# Fitting a minibinder to a bacterial histidine triad nucleotide-binding protein

The target, a bacterial histidine triad nucleotide-binding protein: MSQSKRADCIFCKIVDKQMPAKVVHEDDRMIAFHDIQPKAKTHVLLIPKKHIESLADVSKEDVELMGELMIKIKEVAIELGVEKSFNVVVNNGSLAGQIIPHLHFHILSGWSGREKV

The starting minibinder, 69 residues long: QSFFKSKAEARRTYRNLLEYIAKHVKNPKKAAKYRRRLLEKMKEIEEDVNLEEAEDFALKIMAKAIRDQ

Structure prediction before any mutation:
């Protein structure tokens, strides 16, 4: 199941340089790039290079990677100049708004349409 | 900086995007529209294309295809 979805995953194609992206950061395990339909003044996606379909599919083997993703969010926010005020959003499942089945963290600032939680 | 370094890279990306549209865009009228626009742009690439424009166009169509899957 997940193996065949990886072959069809557009974010994996971005990771493999088979699709374009406006890259903000890239290293051996993750990549951050601008959302092509931004919902805020700043809207960046951070994704692991490993194909994990959703937050619900994260396992104990991914603990170190998840920690590094959280720290990278801070570093990306600093690079983008939004470190004083930003949101991090993860949508899990299609009904919650996840369109691409590849774990991604939205980093947003200047998000005028959001409701406070 | 532009993702496309050559016409060959642009053609490869457009082919990948055509395949993605065929597999994932559910509305057949929209799929046909996006396919037609990509094929027309590929024809322009063969004649004389601004690679930055080709990249921006690919990003635009990719956004629409993701929205419509």
């Amino acid at each position: 199941m997940s193996q065949s979805k990886r072959a069809d995953c557009i974010f994996c194609k971005i990771v493999d340089k088979q699709m374009p992206a406006k890259v903000v950061h890239e290293d051996d395990r993750m990549i951050a790039f601008h959302d092509i339909q931004p919902k805020a003044k700043t809207h960046v996606l951070l994704i692991p290079k490993k194909h994990i379909e959703s937050l619900a599919d994260v396992s104990k083997e991914d603990v170190e990677l998840m920690g590094e993703l959280m720290i990278k969010i801070k570093e990306v926010a600093i690079e983008l100049g939004v470190e004083k005020s930003f949101n991090v959003v993860v949508n899990n499942g299609s009904l919650a708004g996840q369109i691409i089945p590849h774990l991604h963290f939205h980093i947003l600032s200047g998000w005028s349409g959001r409701e406070k939680v | 900086q532009s993702f496309f370094k050559s016409k060959a890279e642009a053609r490869r990306t457009y082919r990948n995007l055509l395949e993605y549209i065929a597999k994932h865009v559910k509305n057949p009228k929209k799929a046909a529209k996006y396919r037609r626009r990509l094929l027309e742009k590929m024809k322009e690439i063969e004649e004389d294309v601004n690679l930055e424009e080709a990249e921006d166009f690919a990003l635009k169509i990719m956004a629409k295809a993701i929205r419509d899957q």

The site lay mostly in target loops. Its nonpolar surface came from Ile10, Met19, Pro20, Ile36, Ile99 and Ile100, accompanied by polar and charged residues such as Asp8, Gln18, Lys22 and Gln37. The binder met it with helices 1 and 3 and both terminal loops.

All structures and all effects on binding were computed rather than measured. Each candidate carried one or two swaps in the parent, meaning the best binder up to that point.

## 1. Positions 55 and 69

Serine in place of Glu55, with leucine in place of Gln69, weakened predicted binding. Gln69 had rested against target Ile99 and hydrogen-bonded to its backbone. Leucine's side chain cannot make that bond, and it only grazed Ile99 and Ile100. Serine gave up Glu55's faint contact with target Pro20 and Lys22. The missing hydrogen bond was a plausible cause, but the swaps were not separated. The parent stayed.

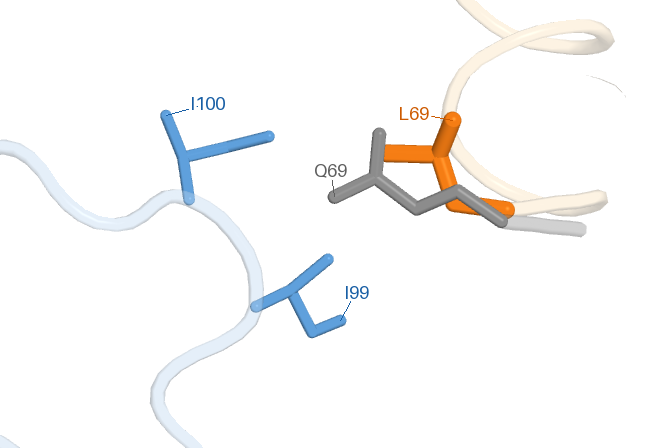
Leucine in place of Gln69, with the old side chain gray, the new one orange, and target Ile99 and Ile100 blue. Here and below, any dashes link polar atoms that lie close in one sampled model; the description keeps to bonds found in a majority of the models.

## 2. Position 20

Alanine in place of Tyr20 was a large loss for predicted binding. The tyrosine, on helix 1, had lain against target Ile10, whereas alanine merely brushed target Met19. A methyl group was probably too small to cover the nonpolar surface that the ring had shielded. The swap was dropped.

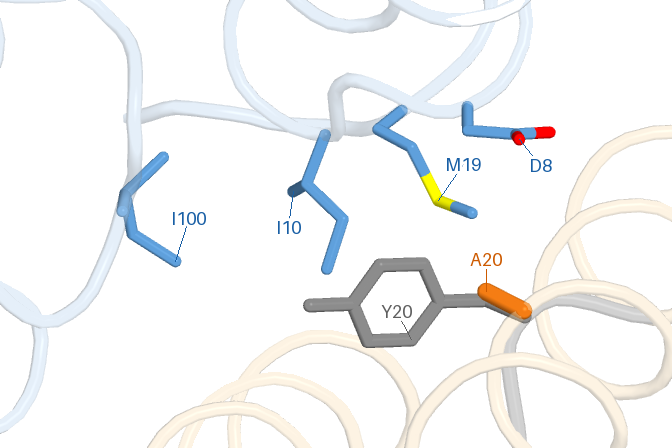
Alanine in place of Tyr20, with target Asp8, Ile10, Met19 and Ile100.

## 3. Positions 20 and 63

The candidate with lysine in place of Tyr20 and arginine in place of Ala63 was predicted to perform far worse than the parent, and was discarded. Tyr20 had contacted target Ile10, and Ala63 had fitted against target Ile36 and Gln37. The candidate could not be placed reliably, so its contacts were unknown. Long, charged side chains may have suited either spot poorly.

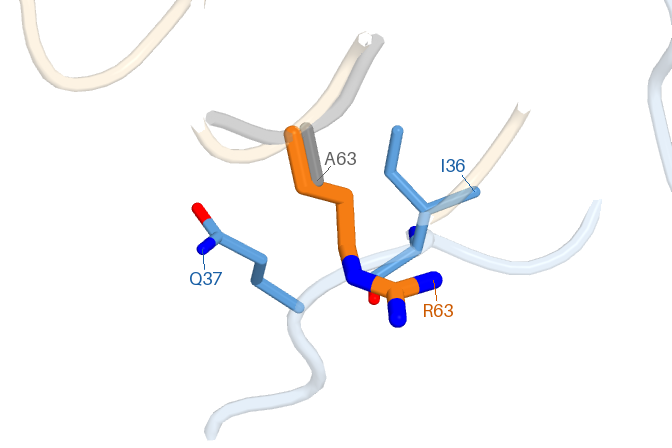
Arginine in place of Ala63, laid onto the parent's pose beside target Ile36 and Gln37.

## 4. Positions 55 and 66

With alanine in place of Glu55 and methionine in place of Ile66, computed binding fell far below the parent's. On helix 3, Glu55 had only skimmed the target, while Ile66 had nestled against target Ile10 and Ile100. No trustworthy bound arrangement emerged. Losing the branched isoleucine seemed the likelier cause, though this pair could not establish that. Neither swap was kept.

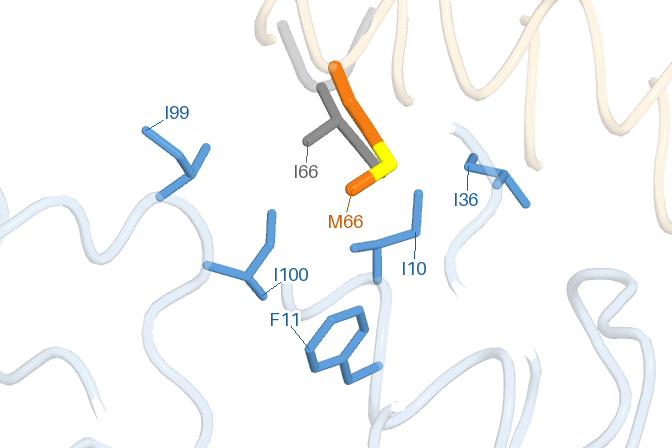
Methionine in place of Ile66, with target Ile10, Phe11, Ile36, Ile99 and Ile100.

## 5. Position 13

For serine in place of Thr13, the predicted verdict was improved binding. Threonine, on helix 1, had leaned on target Met19 and Pro20. Serine kept the Met19 contact and hydrogen-bonded to the backbone of target Gln18. Binder Phe4 also reached target Pro20, and binder Asn16 settled against target Lys13 and Met19. Removing threonine's methyl group may have let the hydroxyl approach the backbone more easily. This candidate became the parent.

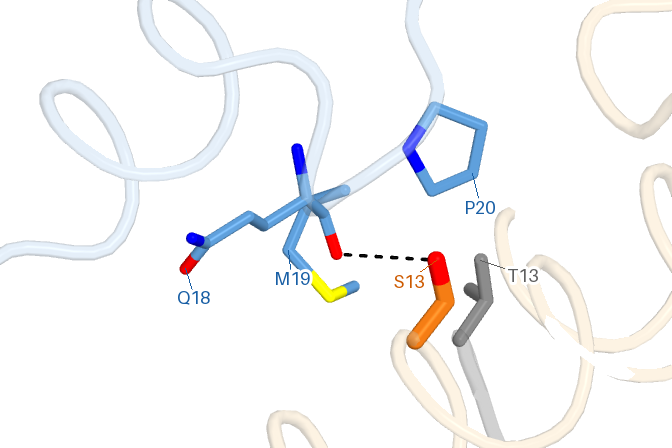
Serine in place of Thr13, with target Gln18, Met19 and Pro20.

## 6. Positions 16 and 59

Isoleucine in place of Asn16, with methionine in place of Leu59, greatly improved predicted binding. On helix 1, isoleucine traded asparagine's hydrogen bond to the target's Gln18 backbone for packing against that residue, while still touching Lys13 and Met19. On helix 3, methionine retained leucine's contacts with target Pro20 and Lys22 and added Ala21. Binder Glu55 closed onto Pro20, although binder Asp56 lost its salt bridge to Lys22.

Better nonpolar coverage of this loop apparently outweighed the lost polar contacts. Neither swap could be credited alone, and both passed into the new parent.

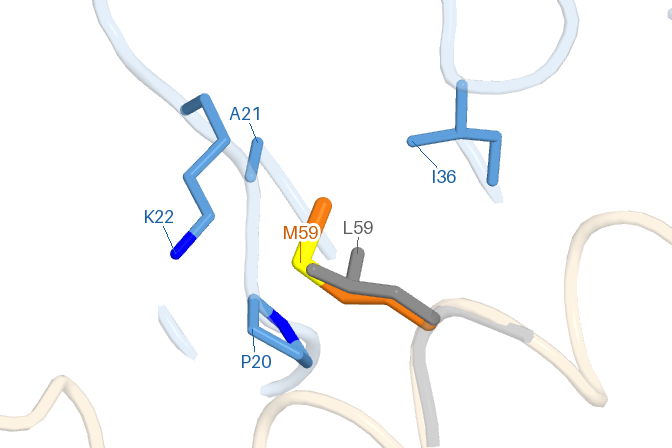
Methionine in place of Leu59, with target Pro20, Ala21, Lys22 and Ile36.

## 7. Position 19

Aspartate in place of Glu19 was predicted to be binding-neutral. Neither acid made lasting contact with the target from this point on helix 1, so shortening the side chain while preserving its charge presumably mattered little. The parent was retained.

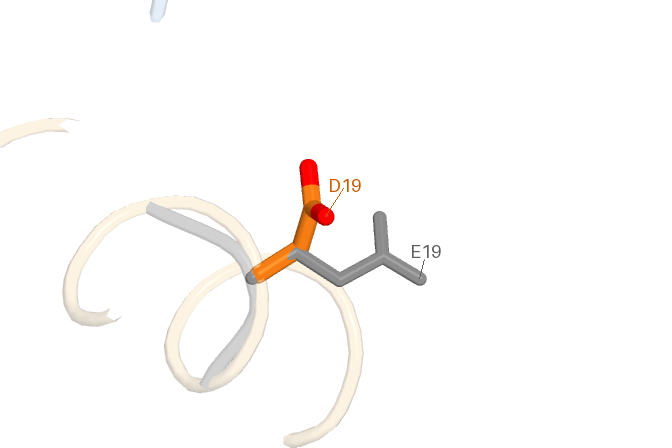
Aspartate in place of Glu19, with no target residue near enough to draw.

## 8. Position 13

The candidate with aspartate in place of Ser13 performed far worse than the parent in the predictions. Serine's hydrogen bond to the target's Gln18 backbone disappeared, and aspartate lay against target Pro20. The binder shifted, and its Phe3 left target Lys17, Met19 and Pro20 for Lys22. A restored salt bridge from binder Asp56 to Lys22 did not compensate.

A charged aspartate side chain cannot donate a hydrogen bond and is costly to bury, which may explain the result. Serine stayed.

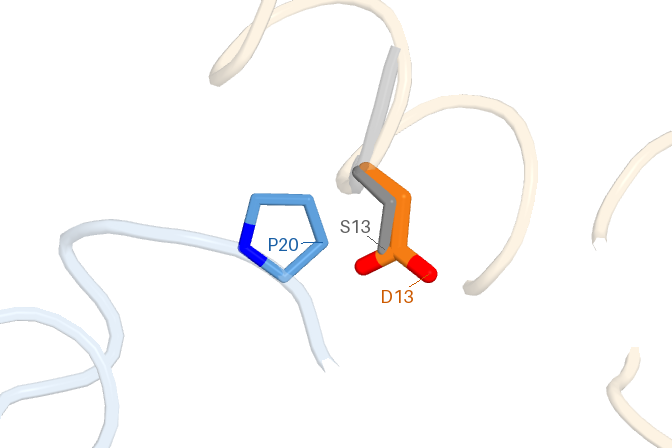
Aspartate in place of Ser13 beside target Pro20, with the parent laid onto the new pose.

## 9. Positions 9 and 63

With glutamine in place of Glu9 and glycine in place of Ala63, computed binding was about flat against the parent. Glu9 had made no stable contact, and glutamine just reached target Lys17. Glycine loosened alanine's contact with target Ile36 and Gln37. Elsewhere, binder Phe3 met target Gln18 and binder Asp56 paired with target Lys22. Small gains and losses may have cancelled, and the parent stood.

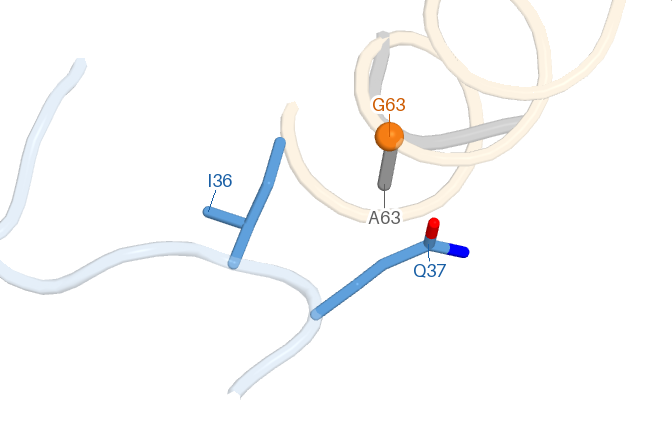
Glycine in place of Ala63, with target Ile36 and Gln37.

## 10. Positions 20 and 69

For isoleucine in place of Tyr20 and phenylalanine in place of Gln69, the computed verdict was worse binding. Isoleucine still touched target Ile10. Phenylalanine covered target Ile99 and Ile100 but lacked glutamine's bond to the Ile99 backbone. New contacts from binder His24 to the target's Asp8 backbone and from binder Arg67 to target Gln37 were not enough. Losing the tyrosine ring, the glutamine bond or both could have been responsible. The pair was set aside.

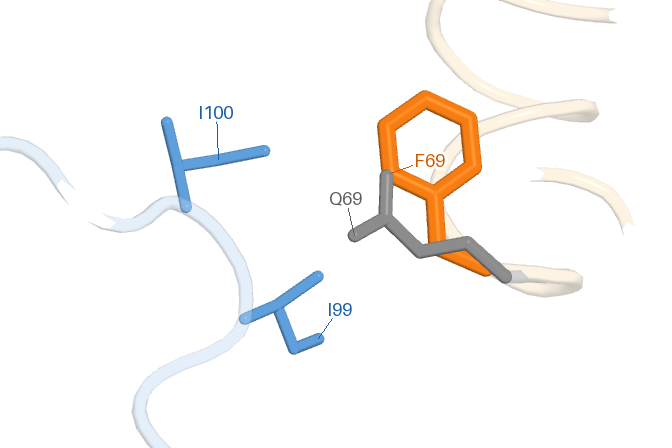
Phenylalanine in place of Gln69, with target Ile99 and Ile100.

## 11. Positions 48 and 63

Threonine in place of Asp48, with glycine in place of Ala63, had essentially no effect on predicted binding. Position 48, in a binder loop, engaged the target with neither side chain. Glycine exchanged alanine's packing against target Ile36 and Gln37 for a hydrogen bond from its own backbone to Gln37, perhaps an even trade. Neither swap was carried forward.

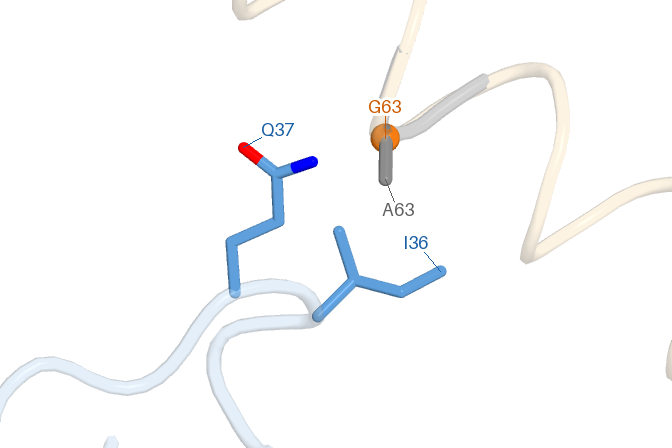
Glycine in place of Ala63, beside target Ile36 and Gln37.

## 12. Position 59

Arginine in place of Met59 was a loss for modelled binding. It still lay along target Pro20 and Lys22, but lost Ala21 and brought a positive charge close to that lysine. The parent's salt bridge from binder Glu55 to Lys22 also vanished. Repulsion was a reasonable explanation, since both leucine and methionine had occupied this spot without a charge. Methionine stayed.

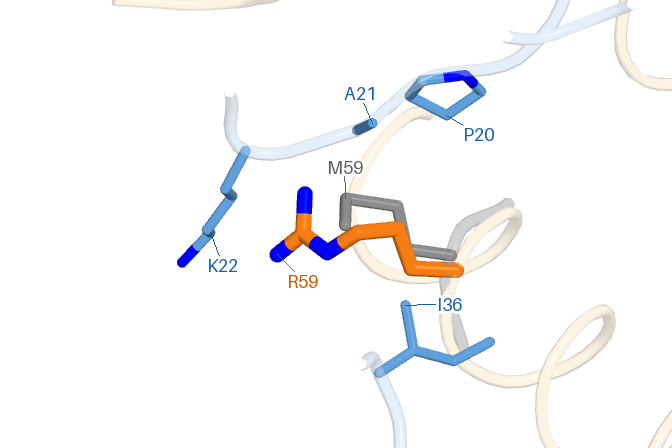
Arginine in place of Met59, with target Pro20, Ala21, Lys22 and Ile36.

## 13. Positions 37 and 53

The candidate with glutamate in place of Arg37 and lysine in place of Glu53 was predicted to perform on par with the parent. These positions, on helices 2 and 3, had no persistent target contact before or after, which probably explained why both charge reversals were tolerated. Binder Ala58 gained contact with target Pro20 without evident benefit, and the parent remained.

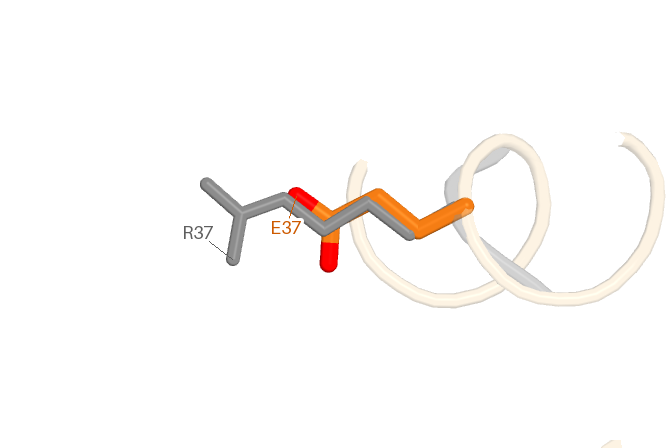
Glutamate in place of Arg37, with no target residue close enough to show.

## 14. Positions 9 and 21

With glutamine in place of Glu9 and valine in place of Ile21, predicted binding stayed about level. Glutamine again brushed target Lys17, while neither residue at position 21 engaged the target. Contact with target Ile36 passed from binder Met62 to Met59, so that surface apparently remained covered. The swaps were not adopted.

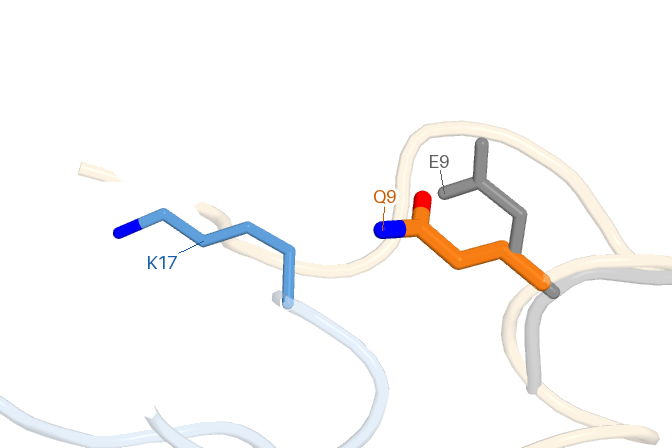
Glutamine in place of Glu9, with target Lys17.

## 15. Position 37

For glutamate in place of Arg37 alone, the predicted verdict was steady binding. Neither side chain held on to the target, supporting the inference from candidate 13 that charge here mattered little. The parent was unchanged.

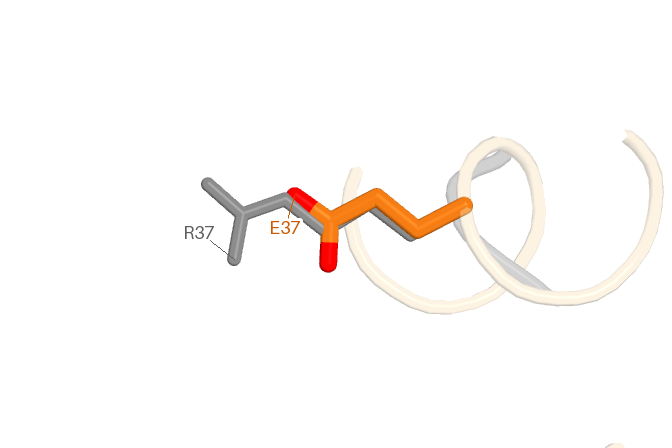
Glutamate in place of Arg37, too far from the target for any of its residues to be drawn.

## 16. Position 55

Alanine in place of Glu55 had no appreciable effect on computed binding. It preserved contact with target Pro20 but gave up the salt bridge to target Lys22. Binder Ala58 also reached Pro20, and binder Met59 took over target Ile36 from Met62. The salt bridge thus seemed dispensable. This also pointed toward methionine at position 66 as the trouble in candidate 4, although the parents differed. The swap was not kept.

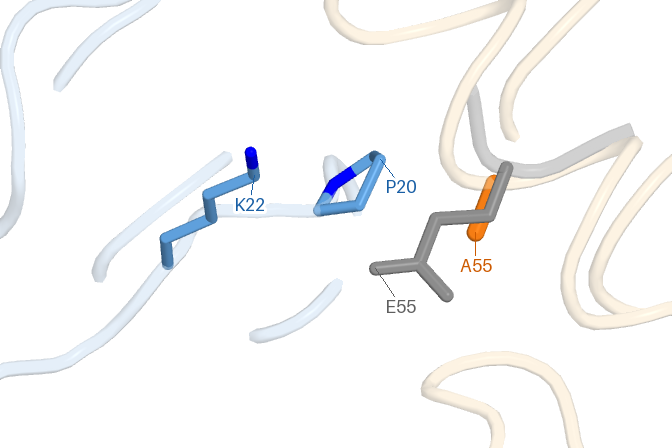
Alanine in place of Glu55, with target Pro20 and Lys22.

## The resulting design and the target's preferences

The best design overall was candidate 6: QSFFKSKAEARRSYRILLEYIAKHVKNPKKAAKYRRRLLEKMKEIEEDVNLEEAEDFAMKIMAKAIRDQ

It carried serine in place of Thr13, isoleucine in place of Asn16 and methionine in place of Leu59. Its interface was modelled with confidence, and its predicted binding was far better than the starting binder's.

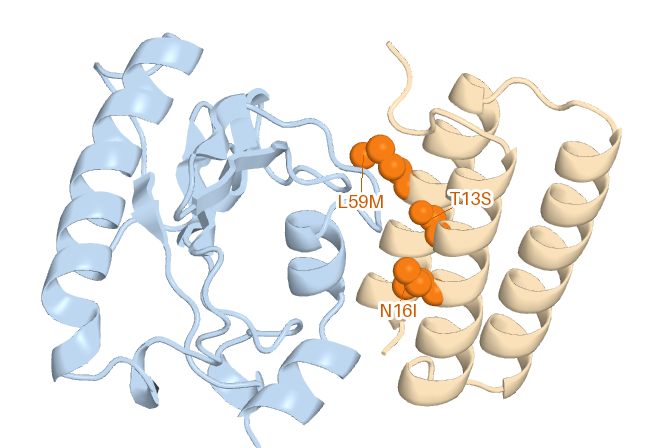
The final complex, with the target pale blue, the binder pale orange, and side chains that differ from the start as orange spheres.

The predictions favored nonpolar coverage of the target loop from Gln18 to Lys22, supported by a well-placed hydrogen bond. At binder position 13 they preferred serine, small and able to bond to the Gln18 backbone, over threonine and especially aspartate. They favored isoleucine at 16 and methionine at 59 as a pair, with binder Phe3, Phe4, Leu17 and Met62 also covering that loop.

Toward the target's isoleucines, the predictions favored keeping the binder's large Tyr20 ring against Ile10. They also supported branched Ile66 against target Ile100 and hydrogen-bonding Gln69 at target Ile99, though that evidence came from paired swaps. Binder position 63 accommodated the small residues alanine and glycine.

The clearest things to avoid, by these predictions, were alanine at binder position 20, a negative charge at 13 and a positive charge at 59 beside target Lys22. Lysine at 20 together with arginine at 63 was also strongly disfavored. Swaps away from the interface, and removal of the Glu55 salt bridge, left expected binding about the same.